# Notebook: an antibody Fv against an Asp23/Gls24-family stress response protein

The target is an Asp23/Gls24 family envelope stress response protein from Bacteria candidate phyla. All structures and outcomes below are computed; no change in binding has been measured.

Target sequence: MEKERAYRVEKKVLVELVRKIVKEVEGVYSIKKGMLGGGIRIKQPPEGVEIWLGLIIKRGVSIPAVVEEVQSKLKKEIEATLGISVKKIGIVIKKIKF

Starting design, heavy chain (VH) then light chain (VL): VH: QVQLQQSGPGLVKPSQTLSLTCGISGDLDSTDIFVWNWLRQSPSRGLEWLGRTYFLGRWRNDYAVSMKSRITINPDTSRNQFSLQLNSVTPEDTAVYYCARSELLVSPDSGTPFDVWGRGTLVTVSS VL: QSVLTQPPSASGTPGQRVTISCSGSSSNIGRNSVNWYQQVPGKPPKLLIYYDSFRVSGVSDRFSGSKSGTSASLAISGLQSEDEADYYCEAWDASLKAQVFGGGTKLTVL

Modelled complex:
């Protein structure tokens, strides 16, 4: 039998990758830092990674469309790059900005 | 720095409609990126979430299942307010009523913490 | 009856560590985050801890939250007289489609 190994990715690596991917999505101004804690929250239960992030959105975009693009891109690229399953991506809208 | 200020009568007769208004003031860029909640608290029932209104393409409402037949929450963006109407009240509706803000979560059906609260309004339902 | 179960009371002496439990189910704590509120008599609840373990800005690092399975815990270290209050846990319940609360825990500082 193969020994069970922890498939936990360093939190710093996940946070950095999330920031990189989200910056590429049209309509996202930035990831919010601040008042309700950090801008990115990660949990790594055995069944897959759970990611929560707060976003500042550019004015004049469809919030549902931007959120769907962020979720799709994060899931696809994290799973491809790190070989881990992404179970949940929660997005909190913090602010709208130019 | 956002503040919530509640108004409305503190005494309501049984079978009447309870109506409360929550005013939103302070440094707020937009009311349509937050969730606007009503809650209540009584010794017998503790803290109860009653419902919320929020904007996601259009204004939407979610109401606690136990309240759905009697409750209406309406935003009034021109006045930076939102309201609660609770129909056909009984003495069991006596409670301190709170309005509260939470952040908009745009993902699976769920909620976010209540980060700003009004001061509360005691509403007594009695003859 | 509250959906989430908390002990009705807890106590400690100044300087001690106290924990307050919150027990739920797979429809709430088991799949959703837990938030914690402090309520001083005559005041509205005040958010302390959100998403299981994050502190609101300005809340002392003496307060910490954790979650395991369908249960959550609020810990208060270095207990002070000002910590005497009611504490509530809260989570989204997927079956009820509602934010649900514990019955509250009255913390007494002896």
């Amino acid at each position: 039998m193969e020994k069970e190994r922890a498939y936990r990715v360093e939190k710093k690596v996940l946070v950095e990758l999330v920031r990189k991917i989200v910056k590429e999505v049209e309509g996202v101004y930035s990831i919010k830092k601040g008042m309700l804690g950090g801008g990115i929250r990660i949990k790594q239960p055995p069944e897959g990674v759970e990611i929560w992030l707060g976003l500042i959105i550019k004015r004049g975009v469809s919030i549902p469309a931007v959120v769907e693009e962020v979720q799709s891109k994060l899931k696809k690229e994290i799973e491809a790059t790190l070989g881990i399953s992404v179970k949940k991506i929660g997005i909190v809208i913090k602010k709208i900005k130019f | 720095q956002v503040q919530l200020q509640q108004s409305g009568p503190g005494l309501v007769k049984p079978s009447q409609t309870l109506s409360l208004t929550c005013g939103i003031s302070g440094d707020l860029d937009s009311t349509d990126i937050f969730v606007w909640n009503w809650l209540r608290q009584s010794p017998s029932r503790g803290l109860e979430w009653l419902g919320r209104t929020y904007f996601l393409g259009r204004w939407r409402n979610d109401y606690a299942v136990s309240m759905k037949s009697r409750i209406t929450i309406n935003p009034d963006t021109s006045r930076n307010q939102f309201s609660l109407q609770l129909n056909s009240v009984t003495p069991e509706d006596t409670a301190v009523y709170y309005c509260a803000r939470s952040e908009l979560l745009v993902s699976p059906d769920s909620g976010t913490p209540f980060d700003v609260w009004g001061r509360g309004t005691l509403v007594t339902v009695s003859s | 009856q509250s959906v989430l179960t908390q002990p009705p009371s807890a106590s400690g002496t100044p300087g001690q560590r106290v924990t307050i439990s919150c027990s739920g189910s797979s429809s709430n704590i088991g799949r959703n985050s837990v938030n914690w509120y402090q309520q001083v008599p005559g005041k509205p609840p005040k958010l302390l801890i959100y998403y299981d373990s994050f502190r609101v800005s300005g809340v002392s690092d003496r307060f910490s939250g954790s979650k395991s399975g369908t249960s959550a815990s609020l810990a208060i270290s270095g207990l002070q007289s000002e910590d005497e209050a009611d504490y509530y846990c809260e989570a989204w319940d997927a079956s009820l489609k509602a934010q649900v609360f514990g019955g509250g825990t009255k913390l007494t500082v002896l």

Residues are numbered sequentially along each chain. The site poses a mixed chemical problem. Target strands present greasy residues (W52, I91, V92, I93) interleaved with basic ones (R41, K43, K88, K94, K95), with an acid, E50, among them. A binder must cover the grease and also answer the positive charge.

In the starting model, the heavy chain lays its CDR-H3 along the strand from I91 to K94, while I33 in CDR-H1 covers I93, K95 and I96. The light chain sits over L36, R41 and K43. This design is the first running best.

## 1. Heavy L56N + heavy E103R + light N32G

Binding-wise, the L56N + E103R + N32G variant is predicted to be impaired, and the running best stays. In the running best, heavy L56 (CDR-H2) packs against target P64, heavy E103 (CDR-H3) forms a salt bridge with K94 and also covers V92, and light N32 (CDR-L1) only grazes K88. The variant has no reliable modelled pose, so its new contacts are unknown. E103R probably hurts by facing a lysine with a second positive charge, but the mutations are not separated.

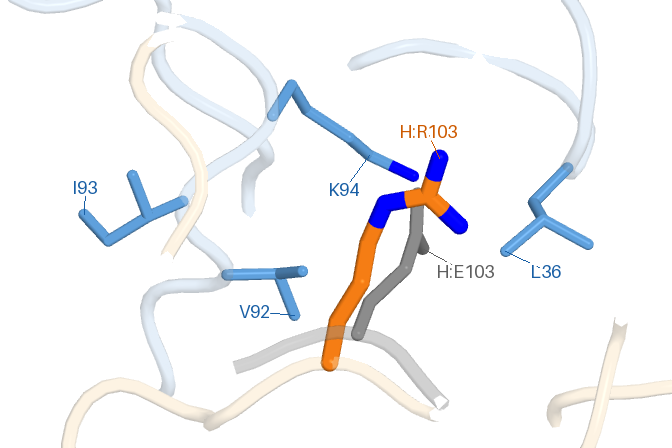
Heavy E103R laid onto the earlier design's pose, with the old side chain in gray, the new one in orange and target residues L36, V92, I93 and K94 in blue. In every panel, a dashed line is a polar contact in that particular model; the text goes by what most predictions agree on, which may be fewer bonds.

## 2. Heavy E103L + heavy L105E + heavy V106N

The E103L + L105E + V106N variant's affinity for the target is predicted to have decreased greatly, so the running best is kept. All three positions are in CDR-H3. E103 pairs with K94, L105 lies against W52, G90, I91 and V92, and V106 packs on V67 and I93 while its backbone hydrogen-bonds to that of I91. No trustworthy placement emerges for the replacements. Losing the acid opposite K94 and putting a polar side chain among V67 and I93 are both plausible causes; the result cannot divide the blame.

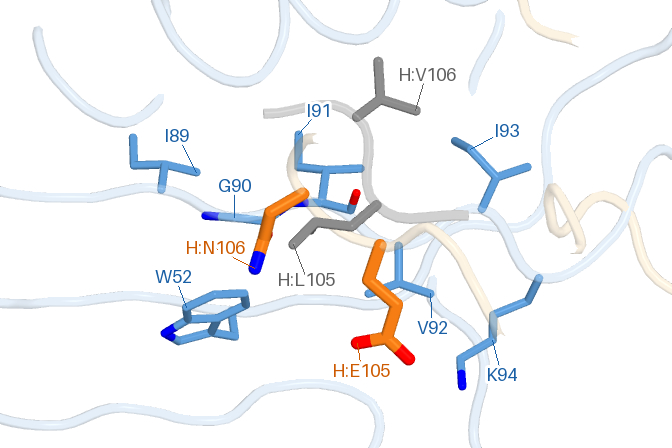
Heavy L105E and V106N laid onto the earlier design's pose, with target residues W52, I89, G90, I91, V92, I93 and K94.

## 3. Light D52K

Given D52K, the model would expect binding that is greatly diminished, and the mutation is dropped. Light D52, in CDR-L2, forms salt bridges with target R41 and K43. The variant's own pose is too uncertain to read. Here a single mutation carries the whole effect, and the likely reason is charge: lysine swaps attraction for repulsion beside two basic residues.

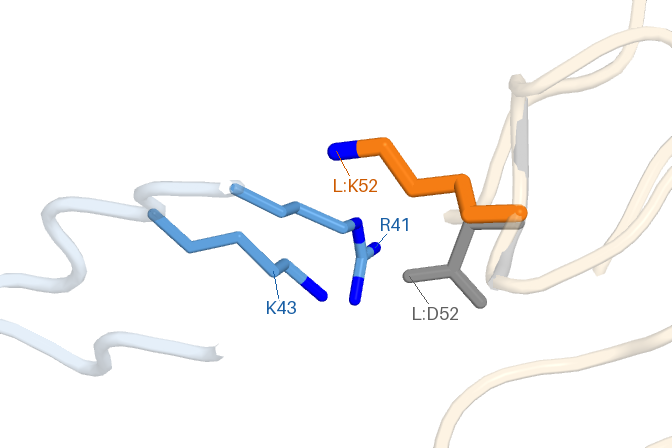
Light D52K laid onto the earlier design's pose, beside target residues R41 and K43.

## 4. Light Y51N

Binding-wise, the Y51N variant is predicted to be essentially unchanged, so the running best stands. Light Y51 neighbors D52 in CDR-L2. It packs on target R41 and hydrogen-bonds to it through its own backbone; asparagine leaves only a marginal touch on R41. The tyrosine's contact with R41 therefore seems to contribute little to the prediction.

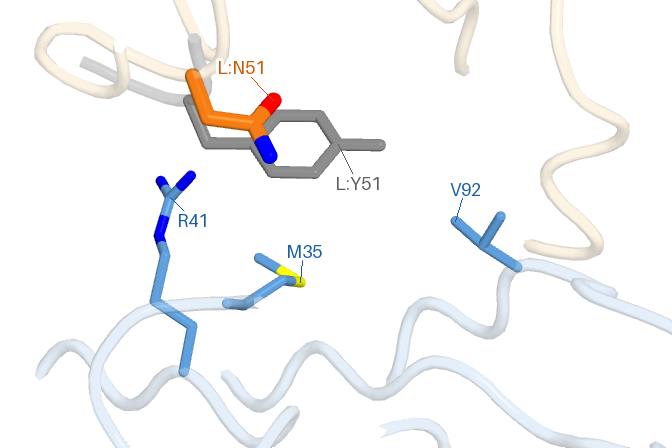
Light Y51N, with target residues M35, R41 and V92.

## 5. Heavy E103D + light Y50R + light D52P

The E103D + Y50R + D52P variant's affinity is predicted to have dropped sharply, and none of it is kept. Heavy E103 holds K94; light Y50, a framework residue, packs on L36 and hydrogen-bonds to its backbone; light D52 pairs with R41 and K43. The new side chains cannot be placed with confidence. E103D at least preserves the negative charge, whereas D52P removes one from a basic patch, which may be a large part of the loss. The combination leaves that unproven.

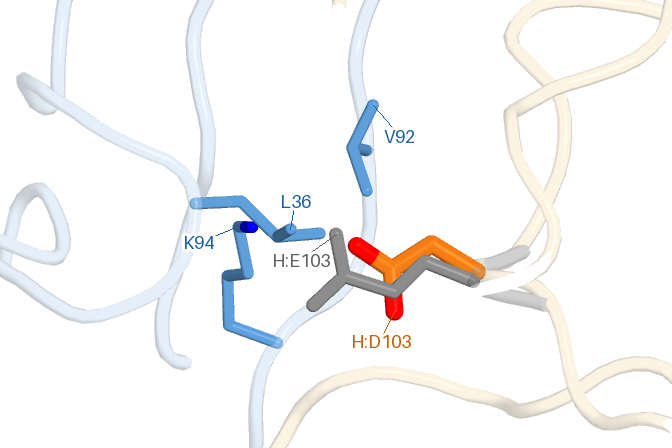
Heavy E103D laid onto the earlier design's pose, with target residues L36, V92 and K94.

## 6. Heavy L105I

Given L105I, the model would expect binding that is about unaltered, so the running best remains. Leucine at 105 in CDR-H3 packs across W52, G90, I91 and V92; isoleucine keeps only V92. Both side chains are hydrophobic and similar in size, which may be why the exchange costs so little. The contacts given up do not appear decisive.

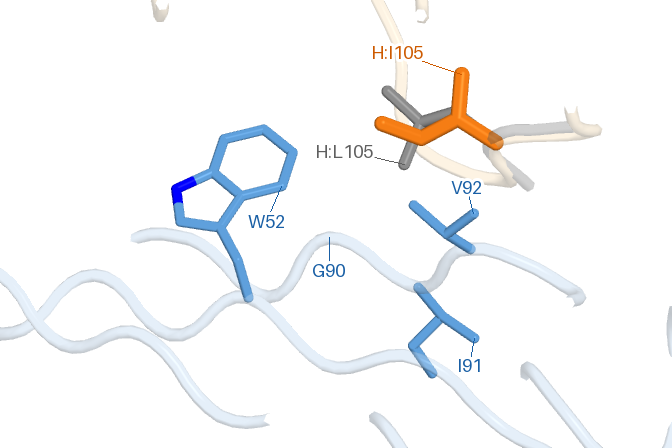
Heavy L105I, with target residues W52, G90, I91 and V92.

## 7. Heavy L104W + light S33Q + light F54Q

Binding-wise, the L104W + S33Q + F54Q variant is predicted to be badly impaired, and it is set aside. Heavy L104 (CDR-H3) bonds backbone to backbone with target I93, light S33 (CDR-L1) hydrogen-bonds to R41, and light F54 (CDR-L2) packs on R41. No dependable pose shows what replaces them. Tryptophan's bulk might disturb the strand-like pairing at I93, but F54Q also gives up an aromatic surface, and the mutations were not tested apart.

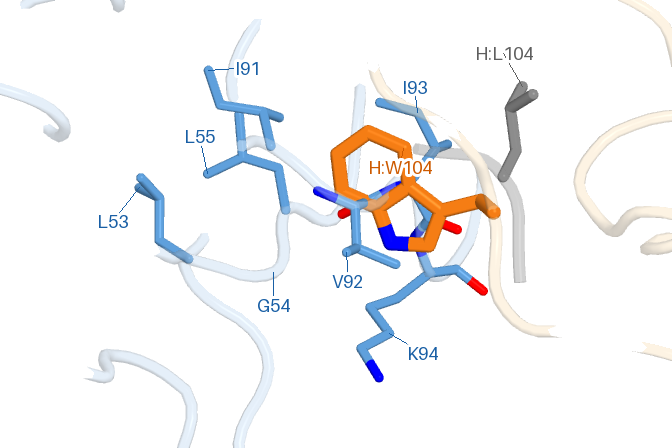
Heavy L104W laid onto the earlier design's pose, near target residues L53, G54, L55, I91, V92, I93 and K94.

## 8. Heavy S30D + heavy L104M + heavy L105E

The S30D + L104M + L105E variant's affinity is predicted to have decreased, and the running best is unchanged. S30, in CDR-H1, has no steady contact with the target. L104 contributes its backbone bond to I93, and L105 covers W52, G90, I91 and V92. With the variant's pose unresolved, the contacts do not say which mutation, or which pairing, is responsible.

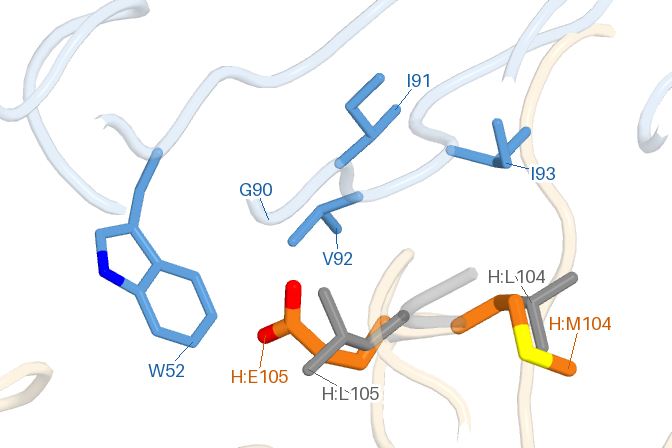
Heavy L104M and L105E laid onto the earlier design's pose, with target residues W52, G90, I91, V92 and I93.

## 9. Heavy I33V + heavy L104R + light S57T

Given I33V + L104R + S57T, the model would expect binding that is much diminished; all three mutations are discarded. Heavy I33 packs on I93, K95 and I96, and heavy L104 pairs with the backbone of I93. Light S57 (CDR-L2) has no steady contact. The new arrangement is not confidently modelled. L104R is a reasonable suspect, since it adds positive charge to a strand that already carries K94 and K95, but the trial does not isolate it.

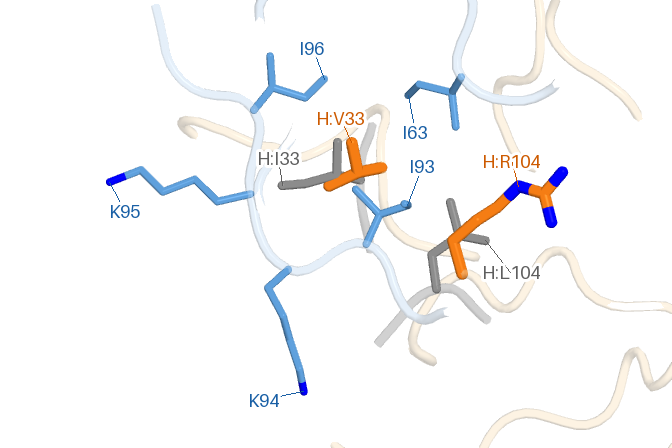
Heavy I33V and L104R, with target residues I63, I93, K94, K95 and I96.

## 10. Heavy I33M + heavy L104W + light Y51E

Binding-wise, the I33M + L104W + Y51E variant is predicted to be impaired, and the running best holds. I33 covers I93, K95 and I96, L104 pairs with I93 through its backbone, and light Y51 rests on R41. The replacements have no reliable pose. Because Y51N alone was tolerated, losing the tyrosine is unlikely to explain the result by itself; the larger side chains at 33 and 104 are possible causes, still entangled.

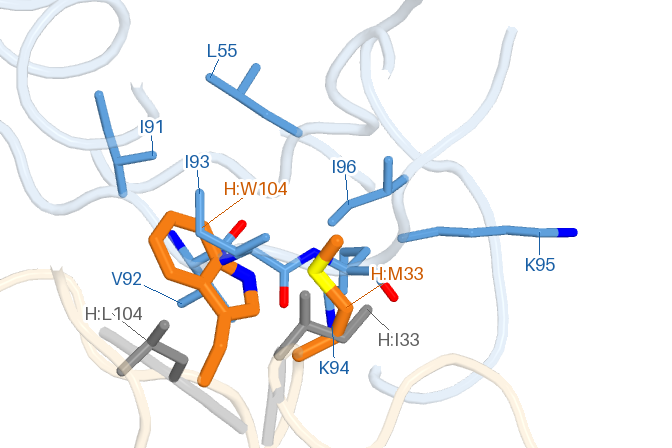
Heavy I33M and L104W laid onto the earlier design's pose, with target residues L55, I91, V92, I93, K94, K95 and I96.

## 11. Heavy I33V

The I33V variant's affinity is predicted to have increased, and this variant becomes the running best. Valine still packs on I93, K95 and I96, adds K94, and gains a backbone-to-backbone hydrogen bond with K94. Nearby, heavy T31 now bonds to I96 backbone to backbone, and heavy D32 forms a salt bridge with K95. Heavy L56 shifts from P64 to I63, while L105 lets go of W52. A plausible reading is that the smaller side chain lets CDR-H1 settle closer to the strand.

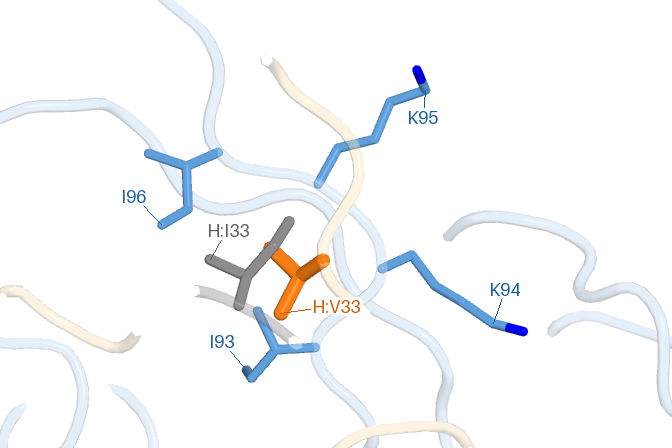
Heavy I33V, with target residues I93, K94, K95 and I96.

## 12. Heavy T31D + heavy D115E + light D52Y

Given T31D + D115E + D52Y, the model would expect binding that is greatly diminished, so I33V alone is retained. Heavy T31 hydrogen-bonds to K95 and pairs with the backbone of I96; heavy D115 (CDR-H3) packs on L36; light D52 forms a salt bridge with K43, though it lies near the acidic E50. The variant's contacts cannot be read reliably. Removing D52's charge is a likely contributor, in keeping with D52K, but the heavy-chain mutations may matter too.

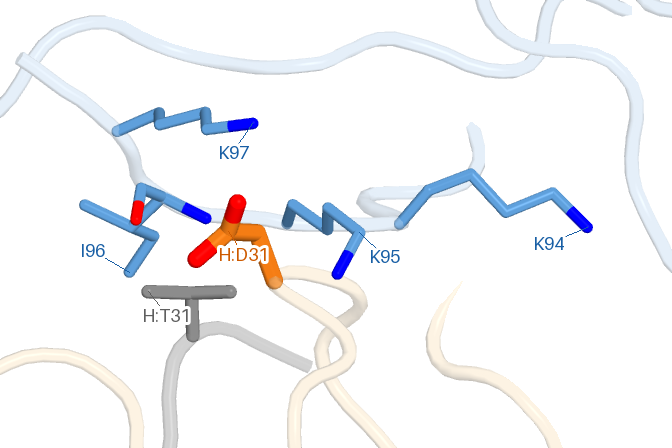
Heavy T31D laid onto the earlier design's pose, with target residues K94, K95, I96 and K97.

## 13. Heavy S30P + heavy R60H + heavy D109G

Binding-wise, the S30P + R60H + D109G variant is predicted to be improved, and all three mutations join I33V in the running best. They sit in CDR-H1, CDR-H2 and CDR-H3 respectively, and none has a steady target contact before or after. The contacts do not explain the gain, and nothing shows which mutation supplies it.

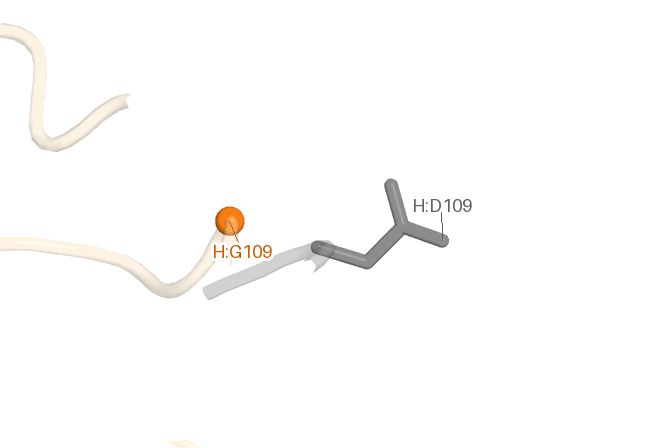
Heavy D109G, with no target residue close enough to be drawn.

## 14. Heavy V106F + heavy S107H + light V56L

The V106F + S107H + V56L variant's affinity is predicted to be about maintained, so the mutations are not adopted. Phenylalanine at 106 keeps V67, I93 and the backbone pairing with I91, then adds packing on I63 and P64 and a hydrogen bond from its backbone to Q71. Heavy 107 grazes the same residues either way (Q71, I89, G90, I91), and light L56 just reaches L36. The additional aromatic packing brings no clear net gain, for reasons the contacts leave open.

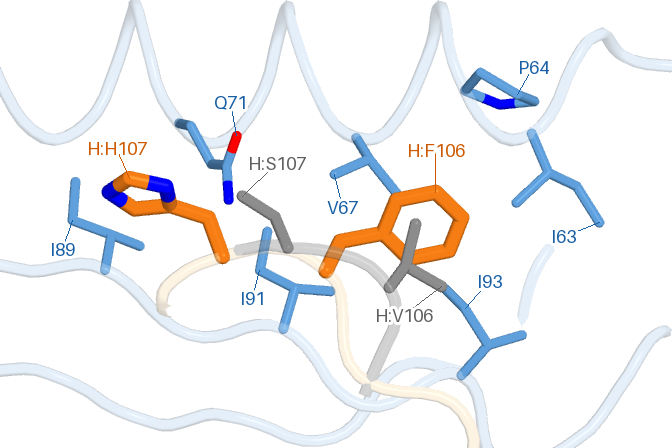
Heavy V106F and S107H, with target residues I63, P64, V67, Q71, I89, I91 and I93.

## 15. Heavy S110A

Given S110A, the model would expect binding that is practically unaltered, and the running best stays. Position 110 in CDR-H3 has no steady target contact with either side chain, which fits the flat result. Elsewhere, light F54 now packs on W52, with no evident benefit.

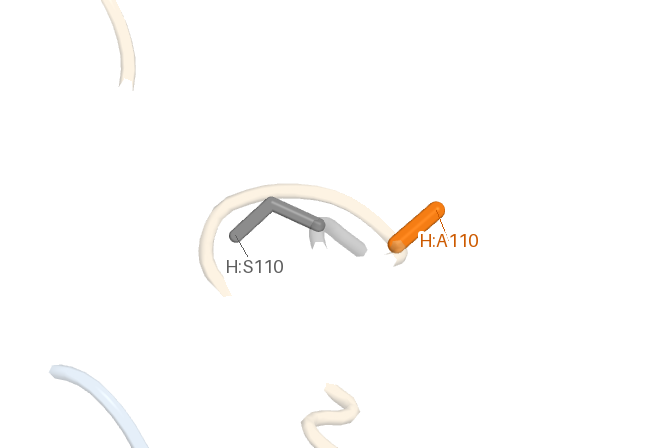
Heavy S110A, with no target residue close enough to be drawn.

## 16. Heavy L105E + heavy S110A + light S33E

Binding-wise, the L105E + S110A + S33E variant is predicted to be improved, and all three mutations enter the running best. Heavy L105 had packed on W52, G90 and I91; glutamate packs on V92 instead. Light S33 had only brushed W52; its glutamate packs there and forms a salt bridge with K88, despite the like charge of E50 nearby. Heavy V106 gains I91, and V33 loses I96. S110A was neutral alone, so the gain probably involves L105E, S33E or both, with the K88 salt bridge a plausible source.

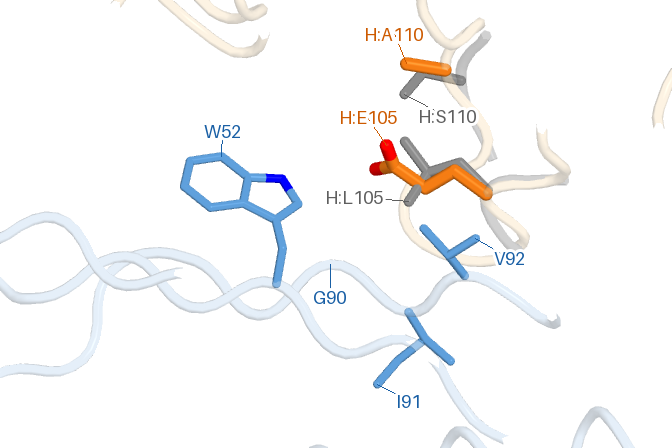
Heavy L105E and S110A, with target residues W52, G90, I91 and V92.

## 17. Heavy V33W + heavy S107H + light Y50Q

The V33W + S107H + Y50Q variant's affinity is predicted to have fallen severely, and the running best is retained. V33 packs on I93, K94 and K95 and pairs with K94's backbone. S107 hydrogen-bonds to Q71 and pairs with I91's backbone. Light Y50 packs on L36 and hydrogen-bonds to its backbone and to R41. The new pose is unresolved. S107H was part of a neutral variant earlier, so suspicion falls on the bulky tryptophan or the lost tyrosine, without a verdict between them.

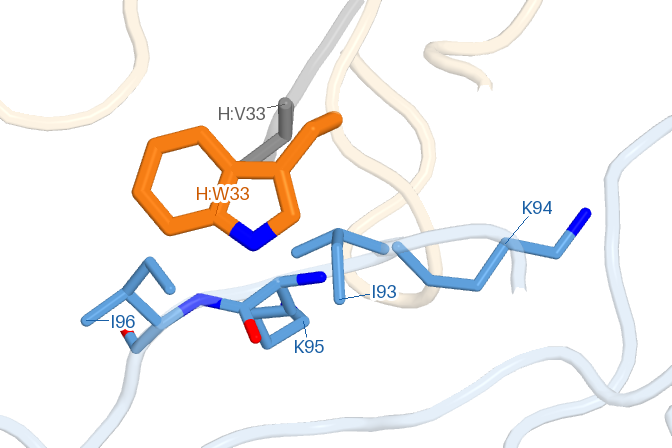
Heavy V33W laid onto the earlier design's pose, with target residues I93, K94, K95 and I96.

## The overall best

The best design is the variant from trial 16. It carries heavy S30P, I33V, R60H, L105E, D109G and S110A, plus light S33E. Its binding is predicted to be far better than the starting design's, with a confidently modelled interface.

Final design, heavy chain then light chain: VH: QVQLQQSGPGLVKPSQTLSLTCGISGDLDPTDVFVWNWLRQSPSRGLEWLGRTYFLGRWHNDYAVSMKSRITINPDTSRNQFSLQLNSVTPEDTAVYYCARSELEVSPGAGTPFDVWGRGTLVTVSS VL: QSVLTQPPSASGTPGQRVTISCSGSSSNIGRNEVNWYQQVPGKPPKLLIYYDSFRVSGVSDRFSGSKSGTSASLAISGLQSEDEADYYCEAWDASLKAQVFGGGTKLTVL

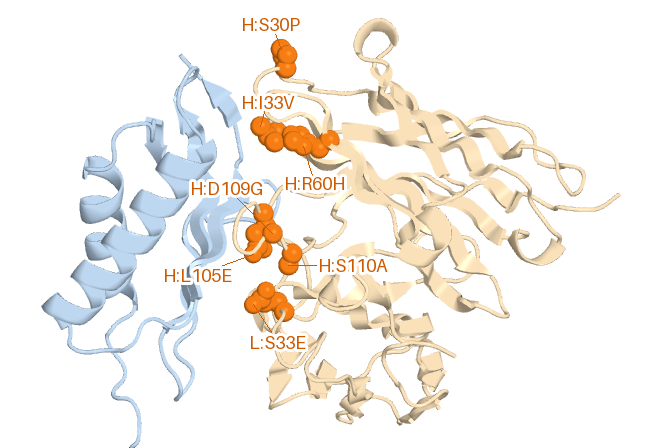
The whole final complex, target in pale blue and binder in pale orange, with side chains that differ from the start as orange spheres.

## What this target wants from a binder

The predictions favor acids facing the target's basic residues. Light D52, opposite K43, is the best supported: lysine alone was very costly, and proline and tyrosine each appeared in heavily weakened combinations. Heavy E103, opposite K94, looks similar, though every replacement there came with other mutations. Light E33 can reach K88, and heavy D29 and D32 pair with K95 in the final model.

Heavy 33 favors a small, branched hydrophobic side chain. Valine beat isoleucine on its own, while methionine and tryptophan appeared only in weakened combinations. Heavy 106 should probably stay hydrophobic, since valine and phenylalanine both serve. Heavy 104 pairs with I93 through its backbone, and leucine is the safe choice there; tryptophan, arginine and methionine all came in losing groups. Light Y50 is best left as tyrosine over L36, with the same caution.

Heavy 105 is more permissive: isoleucine was neutral, and glutamate appeared in both weakened and improved combinations, so its value seems to depend on its surroundings. Light 51 tolerates asparagine. What to avoid most clearly is positive charge at light 52; positive charge at heavy 103 or 104 and extra bulk at heavy 33 are sensible, less certain cautions. Positions without contacts still deserve testing, because S30P, R60H and D109G together brought a predicted gain that the interface does not explain.